# Reading a nanobody interface with RaiA

The target is RaiA, a ribosome-associated translation inhibitor from Candidatus Saccharibacteria. Its site combines β-strands with neighbouring helices.

Target sequence: MIEKIDISGSNYKVEESFQKYATKRIGKLDRYLPRGNKKDVVAKIVVTEVNRSHGNKYEISVAMEIPGGKVIAAKDECSNVFAGIDILEAKLTGQIRRYKIESNPHLRKNPFMRLFHRDK

Starting binder, a 116-residue nanobody: QLQLVESGGGLVQAGGSLRLSCTASGSPAIMGWFRQGPGKEREFVAYIIVLLGTTYYADSVKGRFTISRDNAKNTLYLQMNSLKSEDTAVYYCAAKGGNIFEPSVWGKGTRVTVSS

The two are predicted to dock like this:
């Protein structure tokens, strides 16, 4: 379980039920990481109420830093914050798996360049 | 759609200071600065993970440059102190949206010239 998860709201009251749900769902993502990488994972979740007059009232953003200079991030606009967490869990799982596939030895020296690769 | 506009470049004497700005029109997850000197390839300078506040610097600028962000203005800054002639370059702002595997968005750049 990821131990360092910060959950906050911007123009949004984070209820205990949501905090428990998000911590459980996002906190289990370290199970997709190699054992050596689980210890120092940090995550932050921010829920923002964005526009009350539109169908999607909330934006949920997640960022995770994984040892070795690896970063994953996802966001989703939703009307139900619990459903939004489910979507974000799926998006982050896909990024974790893609990180493993794209771990190329010749790219390890420049992790920051990997994040900002240009399309030529 | 994520768009970036840099400003703050100019001519400055060696040892001087300059602050670059980059305003985003979307919700970036990661923002950073890169630079390209004359006859050189583009190189990494610094980046920040927006939600976490974590910063990283290239060794060549560590201790002299500070990356920061004003979340309310959606604006990224690069405070450049103790400037050297080697810092002469076009400085580019770059960002990643909510999926880091999609291509980065880049600004058009702002020129910094450090005279001796």
């Amino acid at each position: 379980m990821i131990e360092k998860i910060d959950i906050s709201g911007s123009n949004y009251k984070v209820e205990e039920s949501f905090q428990k749900y998000a911590t459980k769902r996002i906190g289990k993502l370290d199970r997709y990481l190699p054992r050596g990488n689980k210890k120092d994972v940090v995550a932050k979740i921010v829920v923002t109420e964005v526009n009350r007059s539109h169908g999607n009232k909330y934006e949920i953003s997640v960022a995770m830093e994984i040892p070795g200079g690896k970063v994953i991030a996802a966001k989703d606009e939703c009307s139900n914050v619990f459903a939004g967490i489910d979507i974000l869990e799926a998006k982050l799982t896909g990024q974790i798996r893609r990180y493993k596939i794209e771990s190329n030895p010749h790219l390890r020296k420049n992790p920051f360049m990997r994040l900002f690769h240009r399309d030529k | 759609q994520l768009q970036l506009v840099e400003s703050g470049g100019g001519l400055v004497q060696a040892g001087g200071s300059l602050r670059l700005s980059c305003t985003a029109s979307g919700s970036p997850a990661i923002m950073g600065w890169f630079r390209q000197g004359p006859g050189k390839e583009r190189e990494f300078v610094a980046y920040i993970i927006v939600l976490l506040g974590t910063t990283y610097y290239a060794d060549s600028v560590k201790g002299r440059f500070t990356i920061s962000r004003d979340n309310a203005k959606n604006t990224l800054y690069l405070q450049m102190n103790s400037l050297k002639s080697e810092d002469t370059a076009v400085y580019y702002c770059a960002a990643k949206g909510g999926n880091i595997f999609e291509p980065s968005v880049w600004g058009k750049g702002t020129r910094v010239t450090v005279s001796s």

Numbering runs sequentially along each chain, with no antibody scheme. The target's strands include K44, S61 to E65 and V71 to K75, while its helices supply Q95, R98, Y99, F112, L115 and F116.

All structures and outcomes here come from computation rather than experiment. Each variant is compared with the parent sequence, meaning the best design so far.

## The framework face and adjoining loops

Q: Binder I30 rests on target V71 and F116, while binder A94 packs against F116 and G32 grazes it. How do I to W at position 30, G to W at position 32 and A to F at position 94 affect recognition?

A: Predicted recognition suffers greatly, and no reliable pose emerges. Three large rings probably crowd target F116, though no single change can be blamed.

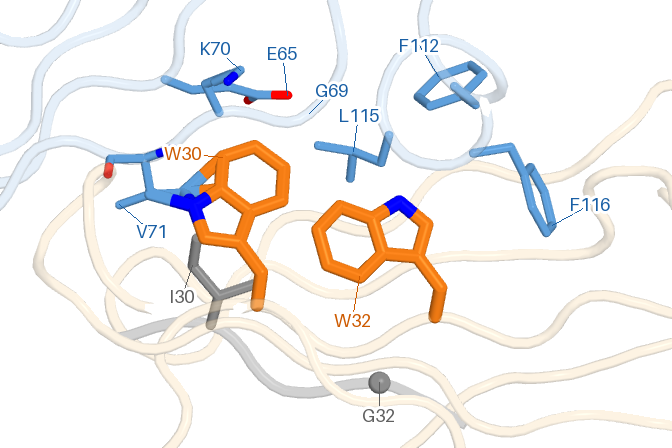
The changes to W at positions 30 and 32 near target V71 and F116, with old side chains gray, new ones orange and target residues blue. The close-ups each come from a single predicted structure, whose polar contacts are dashed; the text goes by what most predictions agree on, which may be fewer bonds.

Q: Binder K96 lies against target L115 and F116 and hydrogen-bonds to the L115 backbone. What does K to L at position 96 do to the bound state?

A: The modelled bound state is strongly destabilised, and its geometry is uncertain. Leucine's side chain cannot donate that hydrogen bond, which may explain the loss.

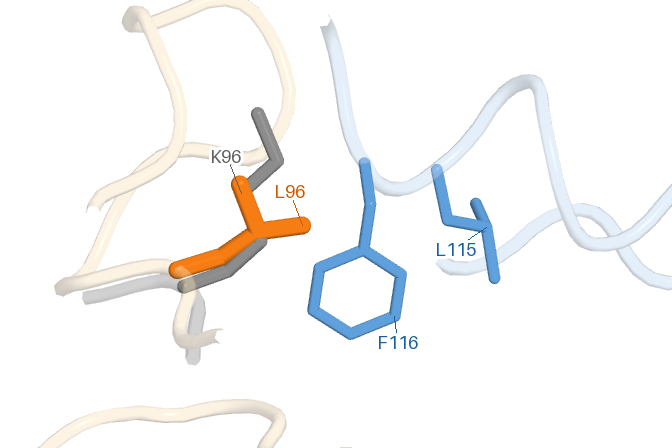
K to L at position 96, beside target L115 and F116.

Q: Binder I49 touches target E65 and V71, L51 covers target V46 and S61 to A63, and I100 meets target I72 and Y99. How do I to V at position 49, L to I at position 51 and I to P at position 100 alter binding?

A: They sharply erode predicted binding, leaving no trustworthy pose. Reshaping three nonpolar contacts together may spoil the fit.

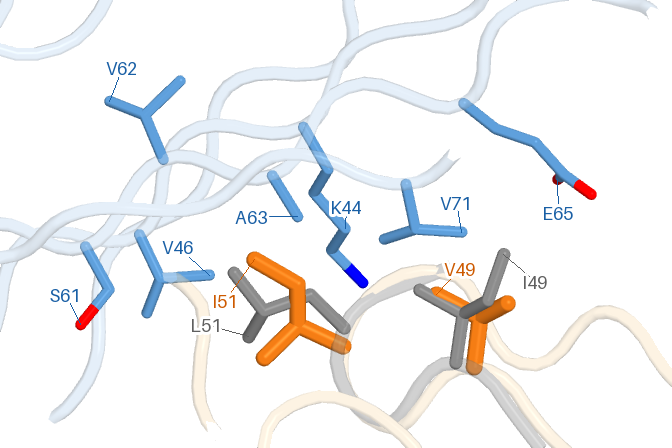
L to I at position 51 and I to V at position 49, near target V46, A63, E65 and V71.

Q: Binder S104 sits against target F116. Should a variant with S to F at position 104 bind better or worse than the parent sequence?

A: It is expected to bind worse. Its placement is unresolved, but a ring may be too bulky here.

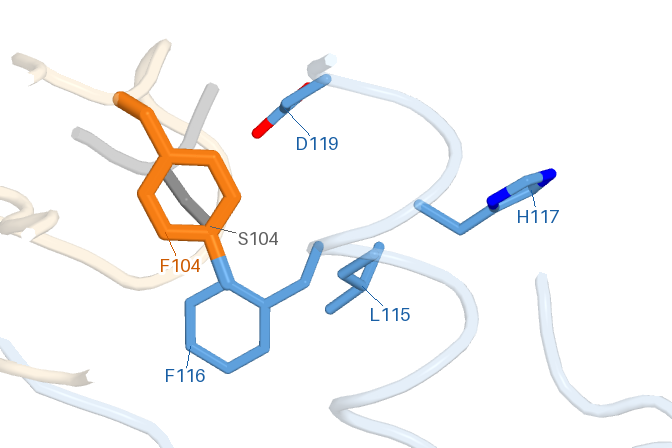
S to F at position 104, near target F116 and D119.

Q: Binder Y47 contacts target F112, L115 and F116, while binder S104 meets F116 and G32 skims it. What happens to recognition with G to W at position 32, Y to M at position 47 and S to I at position 104?

A: Computed recognition suffers badly, with no dependable pose. Lost aromatic packing, added crowding or both could be responsible.

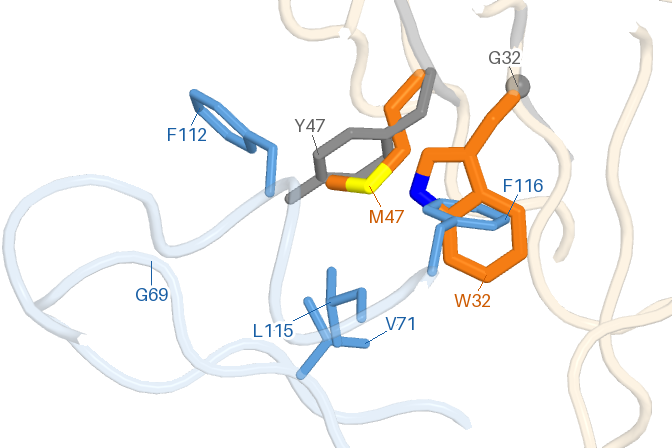
Y to M at position 47 and G to W at position 32, laid onto the parent's pose near target F112, L115 and F116.

## The binder's loops along the target's strands

Q: Binder N99 only brushes target A73 and Q95. How would you describe the bound state after N to G at position 99?

A: Its predicted stability is essentially unaltered, and the change is not kept. Glycine lightly touches the same residues and target A74, while packing elsewhere shows both gains and losses. The asparagine side chain seems to contribute little.

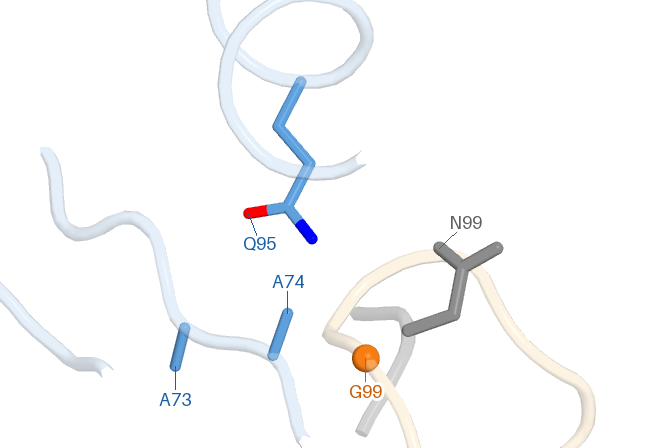
N to G at position 99, near target A73, A74 and Q95.

Q: Binder I49 meets target E65 and V71, G98 shares a backbone hydrogen bond with target A74, and F101 lies on target Q95, R98 and Y99. What do I to L at position 49, G to S at position 98 and F to R at position 101 do to binding?

A: They are predicted to erode it severely. No pose is convincing, although placing a positive charge near target R98 is one plausible cost.

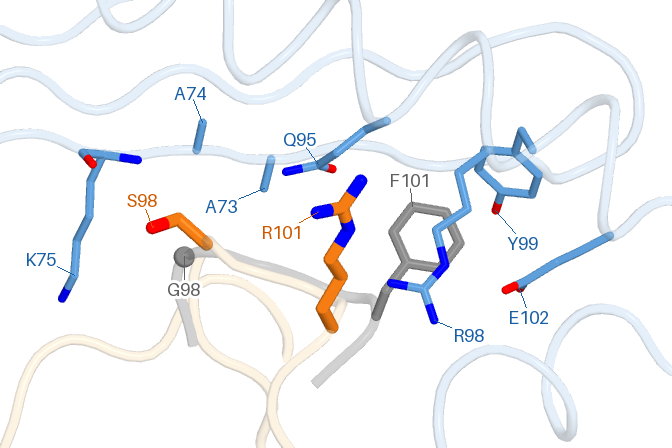
F to R at position 101 and G to S at position 98, laid onto the parent's pose near target A74, Q95, R98 and Y99.

Q: Recall that binder K96 contacts target L115 and F116. How should a variant with K to G at position 96 compare with the parent sequence?

A: It is expected to bind far worse and cannot be placed reliably. Glycine gives up the side chain's packing and hydrogen bond, and the leucine result suggests that nonpolar bulk alone is no substitute.

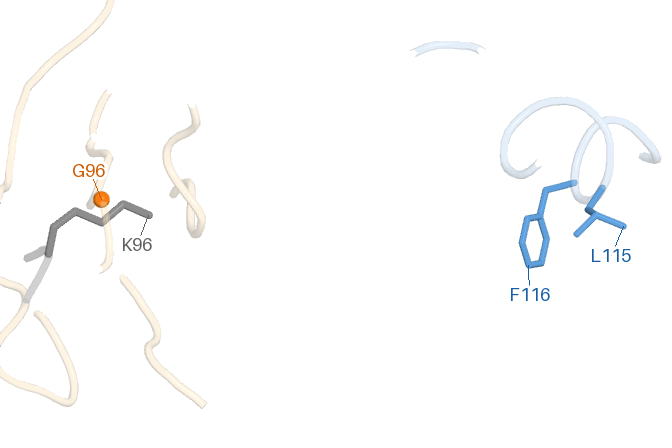
K to G at position 96, beside target L115 and F116.

Q: Binder I100 nestles against target I72 and Y99. How does I to E at position 100 affect recognition?

A: Modelled recognition suffers greatly, with no settled pose. Burying a charge against these largely nonpolar side chains is probably costly.

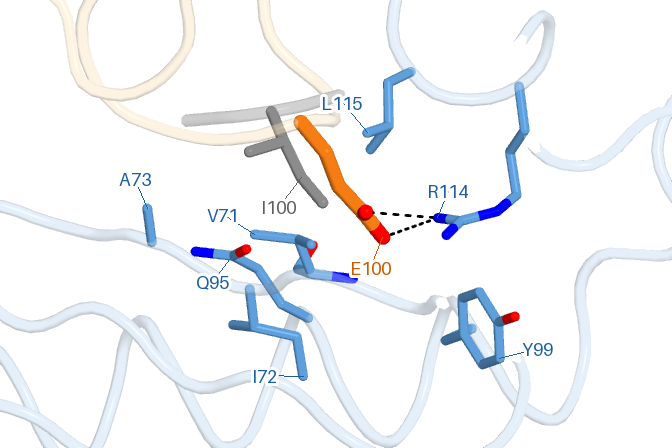
I to E at position 100, near target I72, Y99 and L115.

Q: At that same contact with target I72 and Y99, what is the impact of I to V at position 100 on the bound state?

A: The computed bound state is stabilised, and this variant becomes the parent sequence. Valine keeps target I72 and trades Y99 for L115. Binder L52 gains target M64, while binder G98 loses its backbone hydrogen bond. Target R118 no longer lies close to binder R42 or packs against binder W106. Reduced repulsion between the arginines may help, but these mixed shifts offer no clear explanation.

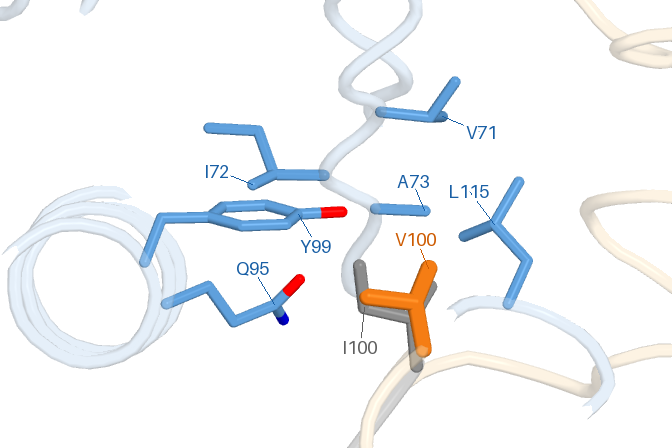
I to V at position 100, near target I72, Y99 and L115.

Q: Binder G98 now only grazes target A73, A74 and Q95. Briefly, how does G to R at position 98 alter binding?

A: It greatly erodes predicted binding. The pose is uncertain, but repulsion from nearby target K75 is a possible cause.

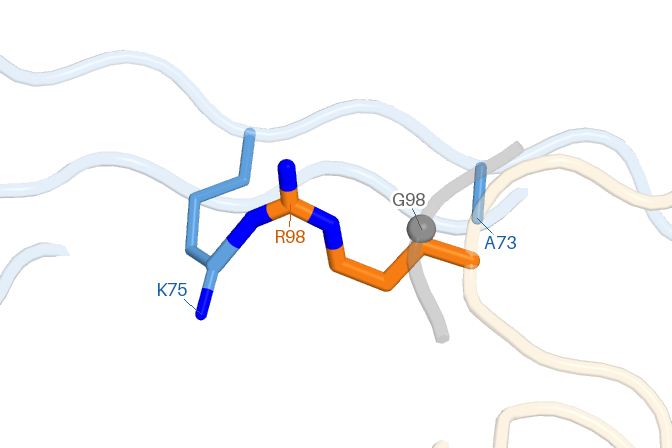
G to R at position 98, near target A73 and K75.

Q: Binder L51 covers target K44, V46 and S61 to A63, L52 meets target A43, K44, A63 and M64, and G98 makes only glancing contact. Should L to I at position 51, L to V at position 52 and G to Y at position 98 give better or worse binding?

A: Worse binding is predicted. Binder I51 retains the same partners and Y98 gains packing against target S61 and A73 to K75, but V52 keeps only target K44. Target L115 also loses its hydrogen bond from binder K96 and its contact with binder V100. These losses may outweigh anything the ring adds.

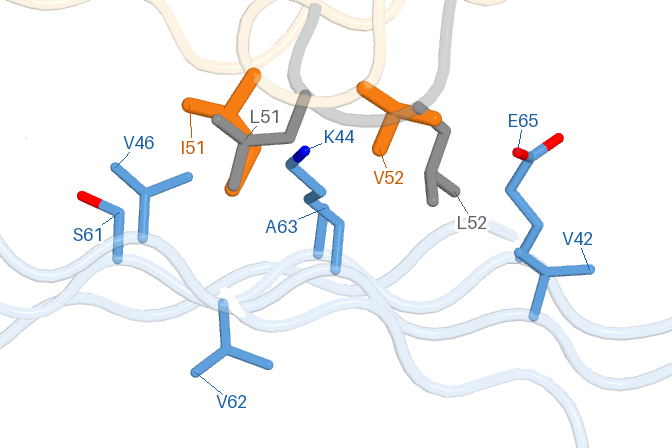
L to I at position 51 and L to V at position 52, near target K44, V46 and A63.

Q: Binder V100 touches target I72 and L115. What does V to P at position 100 mean for recognition?

A: Predicted recognition suffers. Proline meets target I72, Q95 and Y99. Binder G98 and S104 gain hydrogen bonds, but S27 and K96 lose theirs, suggesting that the rigid residue shifts the loop unfavourably.

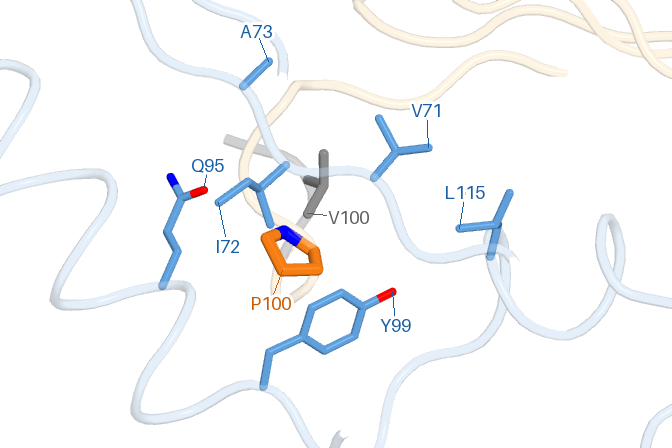
V to P at position 100, near target I72, Q95, Y99 and L115.

## Target E65 and the neighbouring strand

Q: Binder Y56 packs against target E65 and hydrogen-bonds to it. How does the bound state respond to Y to R at position 56?

A: Its modelled stability is about the same, so the parent sequence stays. Arginine forms a salt bridge with target E65, apparently an even trade for tyrosine's contacts.

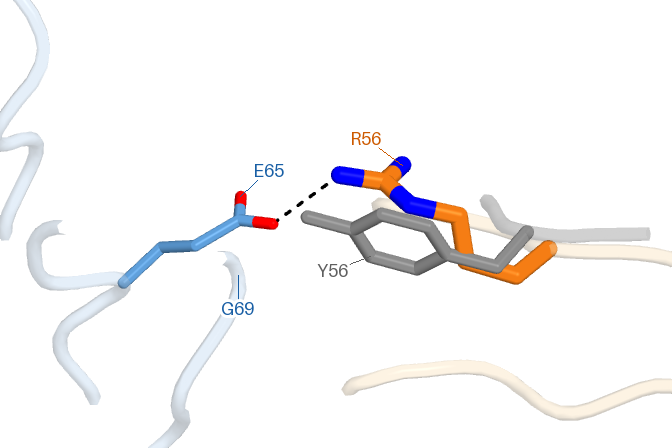
Y to R at position 56, near target E65 and G69.

Q: Binder G32 skims target F116, I49 meets target E65 and V71, and T54 packs against and hydrogen-bonds to target E65. How do G to F at position 32, I to Y at position 49 and T to H at position 54 alter binding?

A: They heavily erode computed binding and yield no credible pose. All three add bulk, so crowding is a reasonable guess.

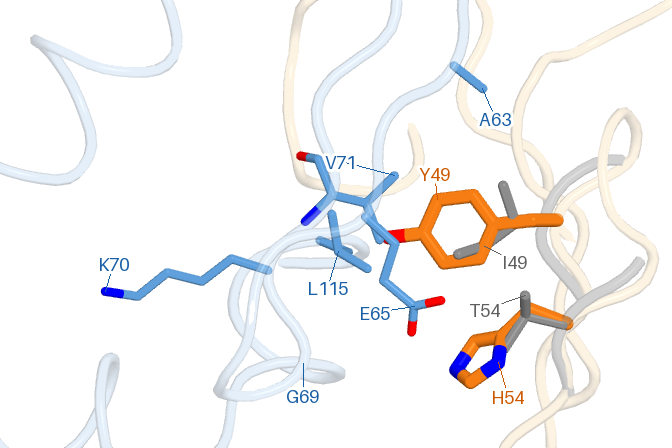
I to Y at position 49 and T to H at position 54, laid onto the parent's pose near target E65 and V71.

Q: Binder T54 hydrogen-bonds to target E65, G98 brushes target A73, A74 and Q95, and V100 touches target I72 and L115. Should T to S at position 54, G to W at position 98 and V to I at position 100 give better or worse binding?

A: Far better binding is predicted, and all three changes are kept. Binder S54 retains the hydrogen bond with less packing, W98 spreads over target S61 and A73 to K75, and I100 returns to target I72 and Y99. Binder S27 loses its hydrogen bond to target K75, and L52 loses target M64. Tryptophan's broad contact plausibly outweighs these losses, but no variant isolates it.

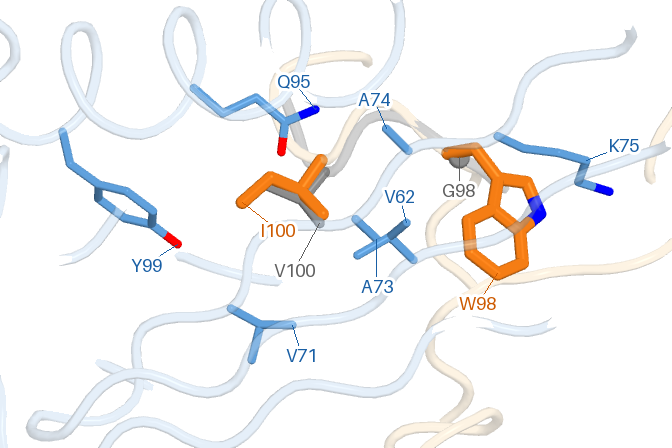
V to I at position 100 and G to W at position 98, near target I72, A73, K75 and Y99.

## The whole interface

This last variant is the best overall and is predicted to bind far better than the start. With isoleucine restored at position 100, its net changes are T to S at position 54 and G to W at position 98.

Final sequence: QLQLVESGGGLVQAGGSLRLSCTASGSPAIMGWFRQGPGKEREFVAYIIVLLGSTYYADSVKGRFTISRDNAKNTLYLQMNSLKSEDTAVYYCAAKGWNIFEPSVWGKGTRVTVSS

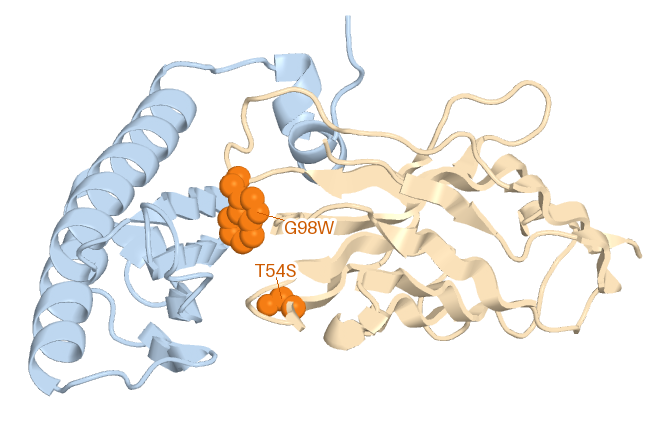
The final complex, with the target pale blue, the binder pale orange and side chains that differ from the start as orange spheres.

Around target F112 to F116, the predictions favor the binder's aromatic F34, F44, Y47 and W106, with K96 reaching the target's L115 backbone. Binder positions 32, 94 and 104 appear best left small.

Along the strands, they favor binder I49, L51 and L52 for packing, partners for target E65 at positions 54 and 56, and W98 in the combination tried. Binder position 100 suits isoleucine or valine, while F101 covers target Q95, R98 and Y99.

They argue against replacing binder K96, or introducing arginine at position 98, glutamate or proline at 100, or phenylalanine at 104. Cautions against enlarging binder positions 30, 32, 49 and 94, or shortening 52, are less certain because those changes come only in groups.